Designing a minibinder against HxsD

The target is the His-Xaa-Ser system protein HxsD from Flavobacteriaceae: MFNFFRKQNEIPNFSIIKNYSKKDLYFSRSKKWDWLNDKQIFLADNDSYGKIKMVTLDFWSQEMFLDANGQKTMTEYLTILINQFQKNKMEIPTDLDTFMIETLESLNNDLNAIEFSDFPIKIAPEFDNSLTEQSMKN

The starting binder has 64 residues: NPGERKQVELDLDLAMSAAELEAKFRDFFSKKYPGGSEEEFWAFLEELAKKPAFAEVAKKVLAQ

The predicted pose of the binder on its target:
Amino acid sequence: MFNFFRKQNEIPNFSIIKNYSKKDLYFSRSKKWDWLNDKQIFLADNDSYGKIKMVTLDFWSQEMFLDANGQKTMTEYLTILINQFQKNKMEIPTDLDTFMIETLESLNNDLNAIEFSDFPIKIAPEFDNSLTEQSMKN
Amino acid sequence: NPGERKQVELDLDLAMSAAELEAKFRDFFSKKYPGGSEEEFWAFLEELAKKPAFAEVAKKVLAQ
């Protein structure tokens, strides 16, 4: 029984996700994007009248946007995030479920960058790949 | 510190003059890359000229 003296990253009791009405929704990219550099993306919102709008994202907004392949619910995604922290030997934030929810909600409500769905969705091709990658196809 | 957010917006119009576009790009660059050099600004713009979303406006500035 002495192994319990080793400090472990215990999985917090995530209660916010359990009562969240969208916990079983899938989420998928719904805005065009491209790489700004080798580490950062931007969201692109260009129109046919020559207006060009872009927004850069913080690290986690970008990671969750790039992970938004339409094939995971928010509950499943929380498990994926937990596993990432454990794999990297990082302490799991006690508010990780709240943080994930707020980030996904902001991507949806503030940036119109993702959509929610009751079922898995294949991302439309124009949102799946970066704009540069799409332009290189012949 | 995964919760920290730094969103920088850039609103351009193809109808803007090269000087107006340059000013917009410089404002964005200064916010995104504080302390960036003049050389780094022009390298940044040359990379943007390769992006489909910015190619036309970036090239307009580079051609002046």

The site centres on an exposed strand of the target. Binder residues 8 to 14 run alongside it, forming backbone hydrogen bonds with target T56, M54, I52 and G50. Beside this pairing, binder F28, F54 and V57 cover a largely hydrophobic surface that includes target F42, I52 and M54, while binder P52 rests against target L131 and T132.

All structures and outcomes here are computed predictions, not laboratory measurements. Each step mutates the reference, meaning the best design so far, and is judged against it.

1. E9F+K51H: a worse binder, by prediction. On the binder's strand, F9 keeps the contact with target V55 and also reaches L111. In a binder loop, H51 retains the hydrogen bond to the target W35 backbone and adds contacts with target D34 and F42. However, binder P52 leaves target L131 and T132, and binder V8 loses a hydrogen bond to target T56. These losses may outweigh the gains, though neither mutation can be blamed alone. The start remains the reference.

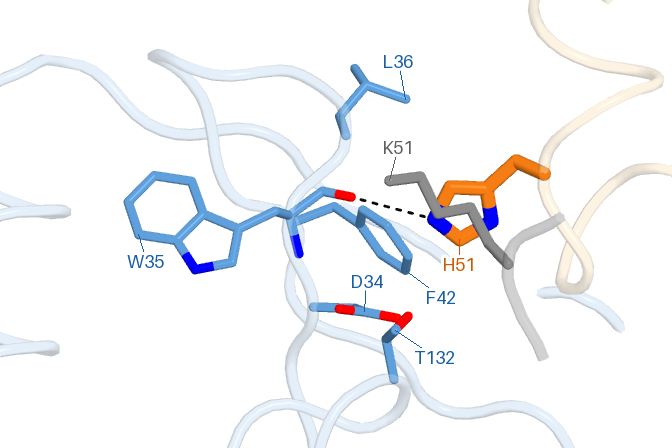
Binder K51H near target D34, W35 and F42, with the old side chain gray, the new one orange and target residues blue. The close-ups each come from a single predicted structure, whose polar contacts are dashed; some don't hold up in repeat predictions, and the text doesn't count them.

2. Note on R5L: predicted binding goes up. In the binder's opening loop, R5 lies against target D58. Leucine keeps that contact and adds target Q40 and F59, while neighbouring binder K6 gains a backbone hydrogen bond to target Q40. Arginine might seem the natural partner for an aspartate, but a compact hydrophobic group apparently suits the surface beside the F59 ring better. R5L is carried forward.

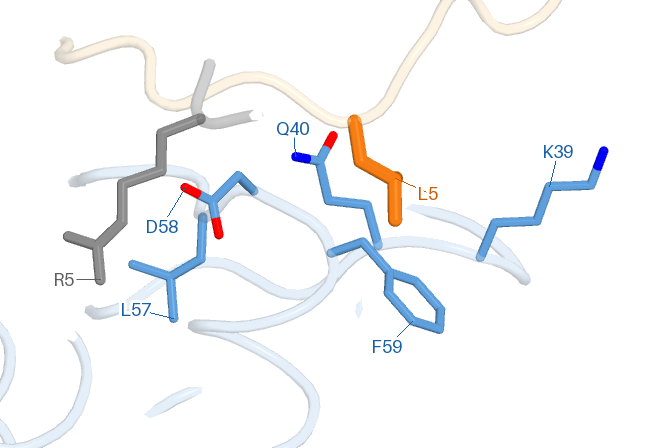
Binder R5L near target Q40, D58 and F59, with the old binder laid onto the new pose.

3. The E9V variant — no predicted gain, no predicted loss. Valine touches target V55, as glutamate does, and picks up target K53 while binder D11 lets go of it. Valine is well suited to strands, but here it seems merely to trade one contact for another. The reference keeps E9.

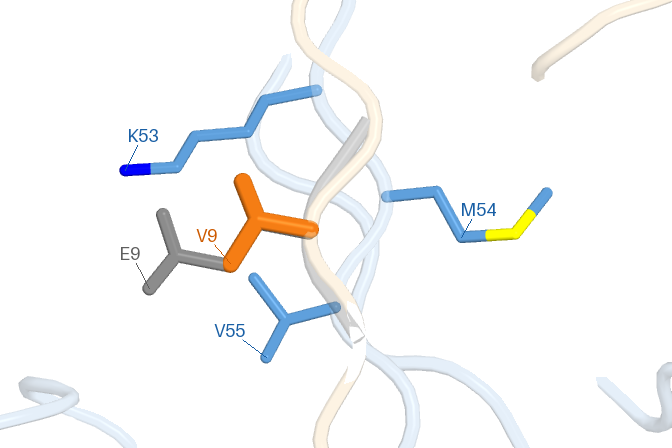
Binder E9V beside target K53, M54 and V55.

4. K6R+V8A+F28S: a far worse binder in the prediction. Binder positions 6 and 8 lose their backbone hydrogen bonds to target T56, and binder L5 slips off target Q40 and F59. On the binder's first helix, F28 covers target M54 and T56, whereas serine only grazes M54. Shrinking hydrophobic side chains plausibly removes support for the strand pairing, although the mutations' effects cannot be separated. None is kept.

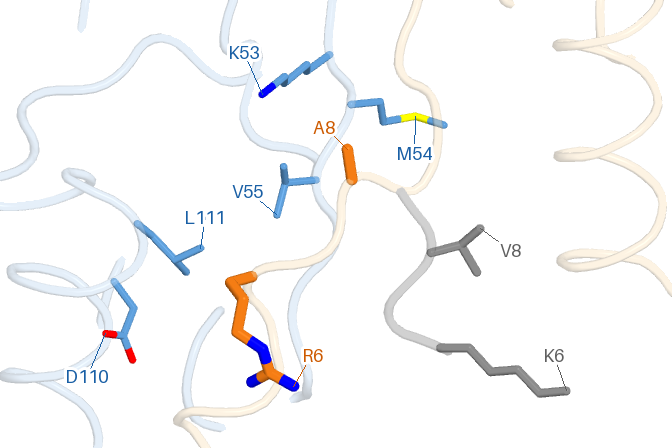
Binder K6R and V8A with target M54, V55, D110 and L111, the old binder laid onto the new pose.

5. Note on P2Q+L10W: predicted binding falls sharply. Binder position 2 has little contact with the target before or after. W10 preserves leucine's backbone pairing and packing with target M54, but binder L5 loses target F59 and binder K6 loses its bond to target Q40. The bulky indole may be accommodated at the opening loop's expense, or removing proline may loosen that loop. The reference is unchanged.

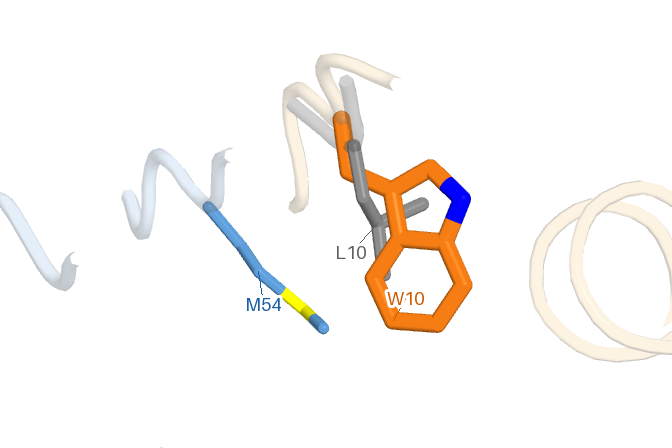
Binder L10W beside target M54.

6. The F54Y variant — one to drop, as it is predicted to bind worse. Tyrosine keeps the ring's contacts with target F42, I52 and M54, adds A44 and K53, and hydrogen-bonds to the K53 backbone. Elsewhere, binder L10 loses its packing against target M54, binder D13 leaves target K51, and binder Y33 loses its bond to target N37. Making room for the hydroxyl may shift the rest of the interface, so a new hydrogen bond need not be a net gain.

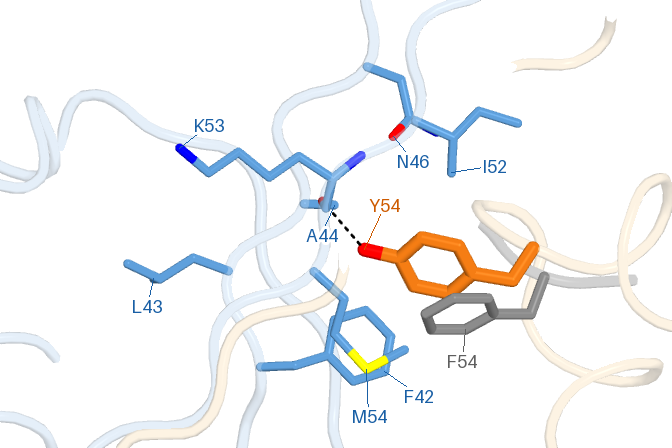
Binder F54Y among target F42, A44, I52, K53 and M54.

7. K32L+P52R+F54R: a much weaker predicted binder. In the reference, binder K32 bonds to target Q40, and binder P52 and F54 sit against mostly nonpolar surfaces. The variant cannot be placed reliably on the target, so its contacts are unknown. A reasonable inference is that long, charged arginines are costly to bury there. All three mutations are set aside.

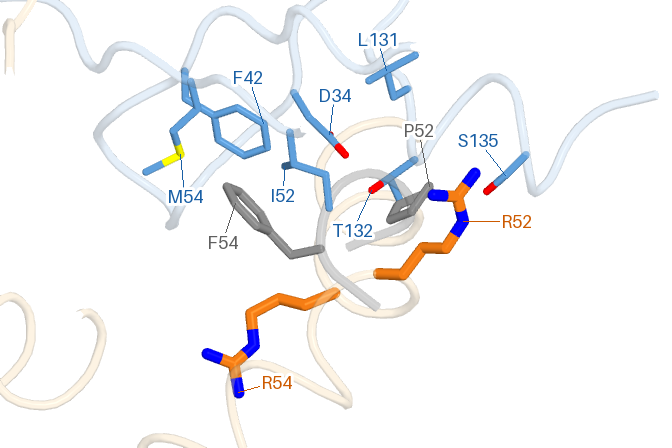
Binder F54R and P52R near target F42, I52, M54, L131 and T132, with the variant laid onto the earlier design's pose.

8. Note on Q7M+V8L: computed binding improves. Methionine touches target V55 but gives up glutamine's contact with T56. L8 keeps valine's backbone hydrogen bonds to target T56, and binder F28 now reaches target L36. The longer leucine may fill space beside the paired strands, though the contacts explain little of the gain. Both mutations join R5L in the reference.

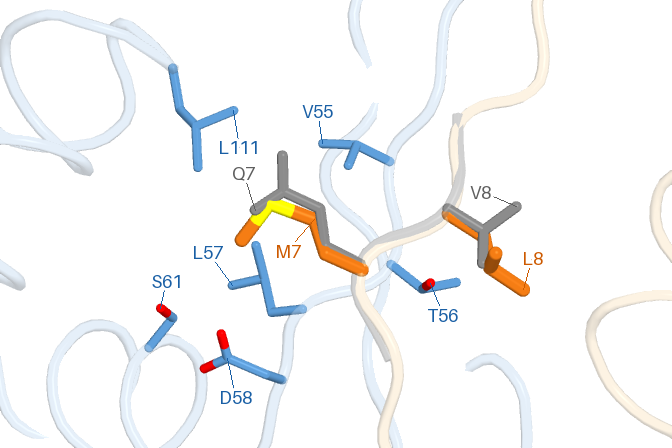
Binder Q7M and V8L alongside target V55, T56, L57 and D58.

9. The K6R+F28V variant — dropped, with far weaker binding expected. R6 only brushes target T56, losing K6's backbone bonds to target Q40 and T56. V28 scarcely reaches target M54, where phenylalanine spans L36, M54 and T56. As in step 4, K6R arrives with a smaller residue at binder position 28, so either the arginine or the missing ring could be responsible.

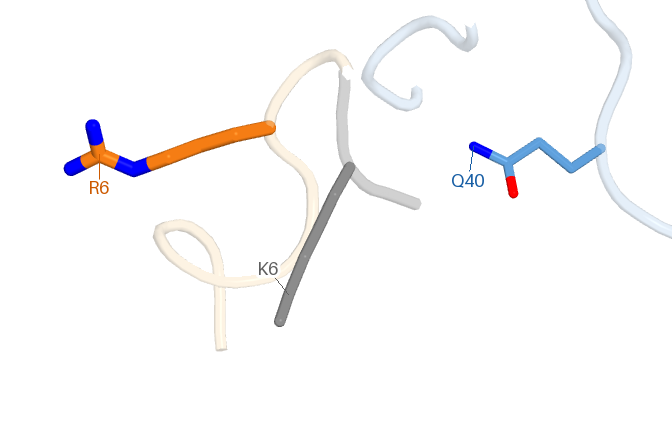
Binder K6R near target Q40.

10. L10W+P52W: a far poorer binder, as modelled. The reference has binder L10 against target M54 and binder P52 against target L131 and T132. With tryptophan at both positions, no dependable arrangement of the complex emerges. Crowding is a plausible cause, and L10W also features in the large loss at step 5, but it is isolated in neither. Both mutations are discarded.

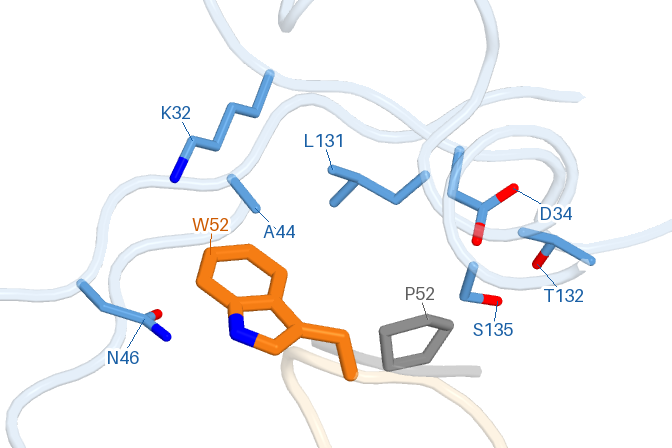
Binder P52W near target D34, L131, T132 and S135.

11. Note on K32F+Y33S: predicted binding stays about level. The hydrogen bonds from binder K32 to target Q40 and from binder Y33 to target N37 disappear. F32 instead leans on target L36, which binder F28 releases, and S33 finds no lasting partner. Either those polar bonds contribute little or the new hydrophobic contact compensates for them. The reference stands.

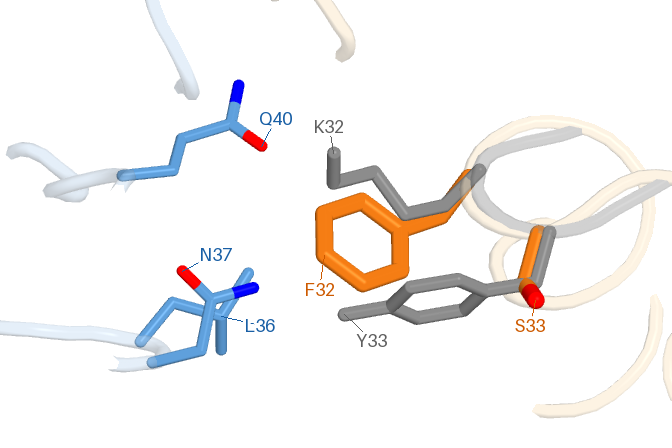
Binder K32F and Y33S near target L36, N37 and Q40.

12. The E9N+P52M variant — not kept, since it is computed to bind worse. Binder E9's packing against target V55 dwindles to a glancing contact with asparagine. Likewise, M52 only skims target L131 and S135, where proline sits against L131 and T132. Proline's rigid ring may shape the binder loop in a way flexible methionine cannot, though asparagine, a poor strand former, could also contribute.

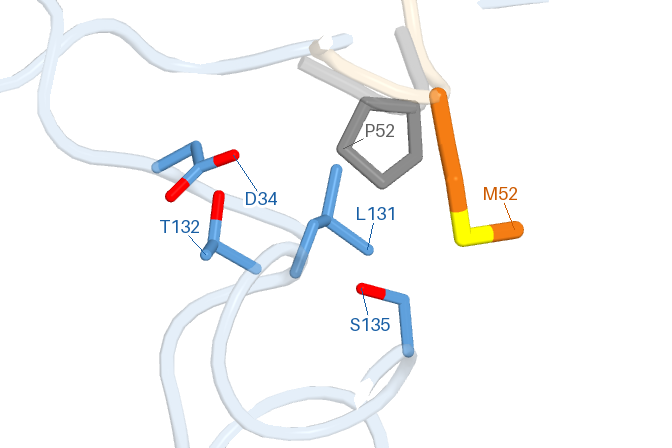
Binder P52M near target L131, T132 and S135.

13. M7Q: essentially no change in predicted binding. Both side chains touch target V55. Binder L5 loses target K39 and binder F28 loses target L36 and T56, without evident cost. Because this reversal leaves binder L8 in place, it points to V8L as the useful mutation in step 8. The reference retains M7.

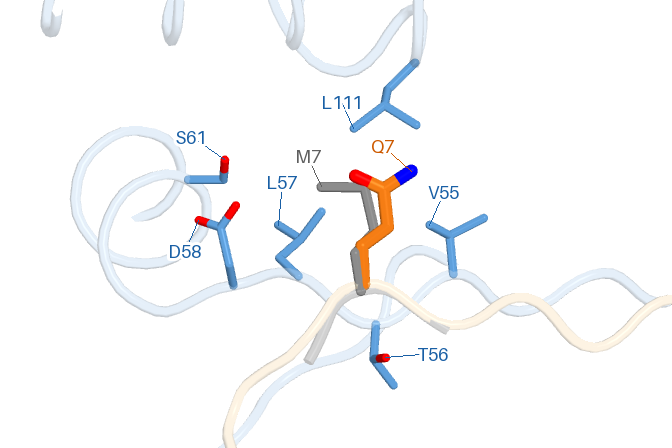
Binder M7Q beside target V55, T56 and L57.

14. Note on L12K+D13I: expected binding drops steeply. In the reference, binder L12 pairs its backbone with target I52, and binder D13 lies loosely near target Y49, G50 and K51. The variant has no trustworthy placement to inspect. It puts a positive charge near the target's hydrophobic I52 and removes a negative one near its K51 and K53, either of which could unsettle this end of the strand. Neither mutation is kept.

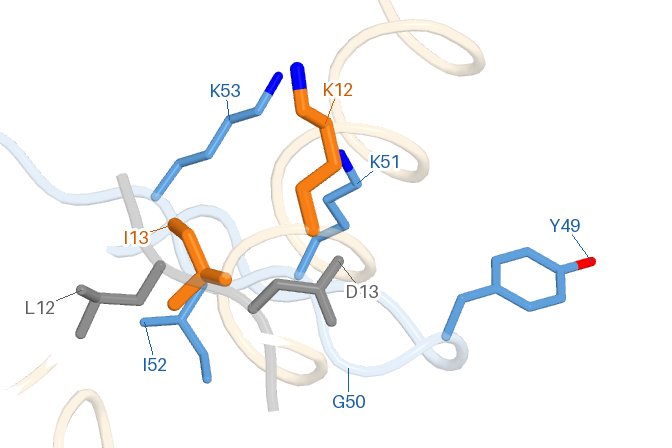
Binder L12K and D13I near target G50, K51, I52 and K53, with the variant laid onto the earlier design's pose.

15. The M7Q+K32L+F54V variant — a keeper, predicted to bind the target better. Binder position 7 shifts from target V55 to T56, and L32 exchanges lysine's bond to target Q40 for hydrophobic contact with target L36. V54 holds target M54 but gives up F42 and I52. Binder P2 also meets target F59, and binder E9 forms a salt bridge with target K53. Since M7Q alone is neutral, the gain probably involves K32L, F54V or both, perhaps by letting the binder settle differently. K32L's presence here also casts suspicion on the arginines in step 7. All three mutations enter the reference.

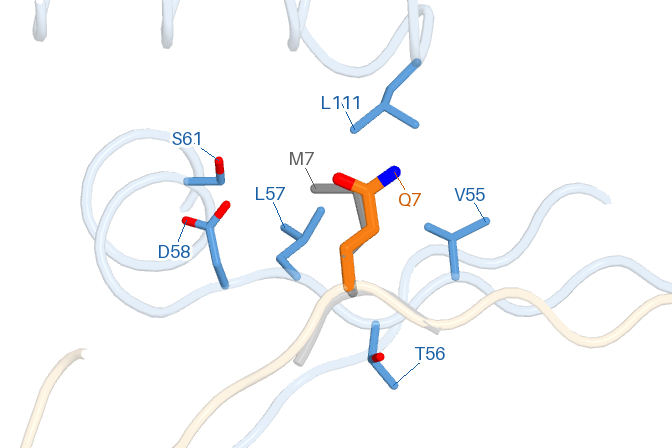
Binder M7Q near target V55, T56 and D58.

16. L10P+L14K: no appreciable change in modelled binding. Proline lacks an amide hydrogen, and binder position 10 loses its backbone pairing with target M54 while still nestling against it. K14 preserves leucine's backbone bond to target G50 and its contacts with G50 and I52. Binder E9's salt bridge to target K53 gives way to one between binder D11 and target K51. Added packing, of binder L12 against target I52 and binder F28 against target M54, may offset the lost pairing. The reference stays as it is.

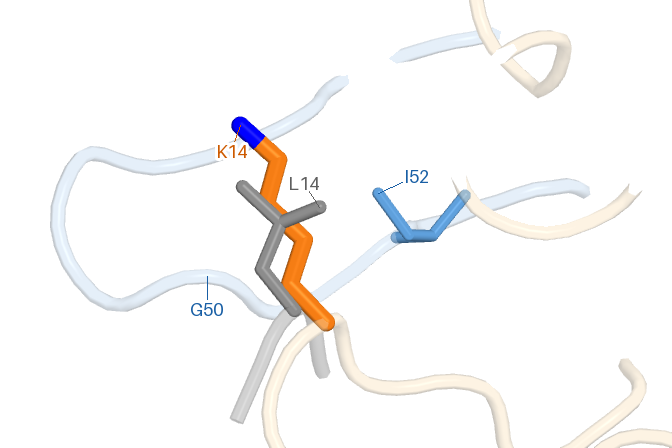
Binder L14K beside target G50 and I52.

The best design overall comes from step 15. It carries R5L+V8L+K32L+F54V and is predicted to bind far better than the start, with a confidently modelled interface.

Its sequence is: NPGELKQLELDLDLAMSAAELEAKFRDFFSKLYPGGSEEEFWAFLEELAKKPAVAEVAKKVLAQ

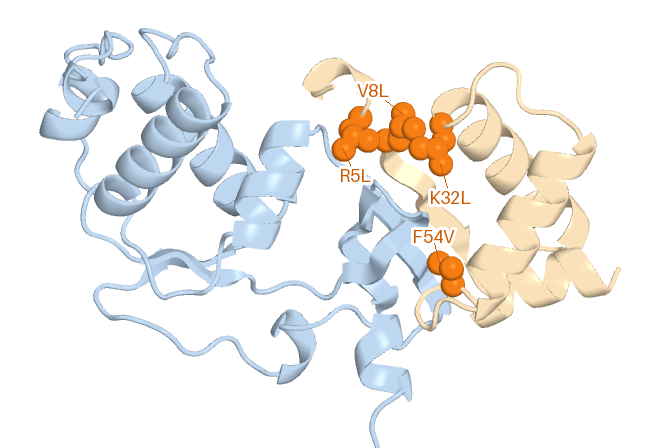
The whole final complex, with the target pale blue, the binder pale orange and side chains that differ from the start as orange spheres.

Against HxsD, the predictions favor a binder whose residues 8 to 14 pair with the target backbone from T56 to G50, supported by moderately sized hydrophobic side chains. The clearest preferences are leucine at binder position 5, beside target F59, and leucine at binder position 8. Binder L32 and V54, facing target L36 and M54, are favored in combination. Acidic binder residues at 9 and 13 complement target K53 and K51, although valine serves about as well at 9 when tested.

The predictions also favor retaining binder K6, L12, D13, F28 and P52, though that evidence comes from combined mutations. They disfavor tyrosine at binder position 54, along with variants that put tryptophan at 10, a small residue at 28, a long or bulky one at 52, or positive charge at 12 or 54. Extra contacts at one position appear to help only when the rest of the interface can accommodate them.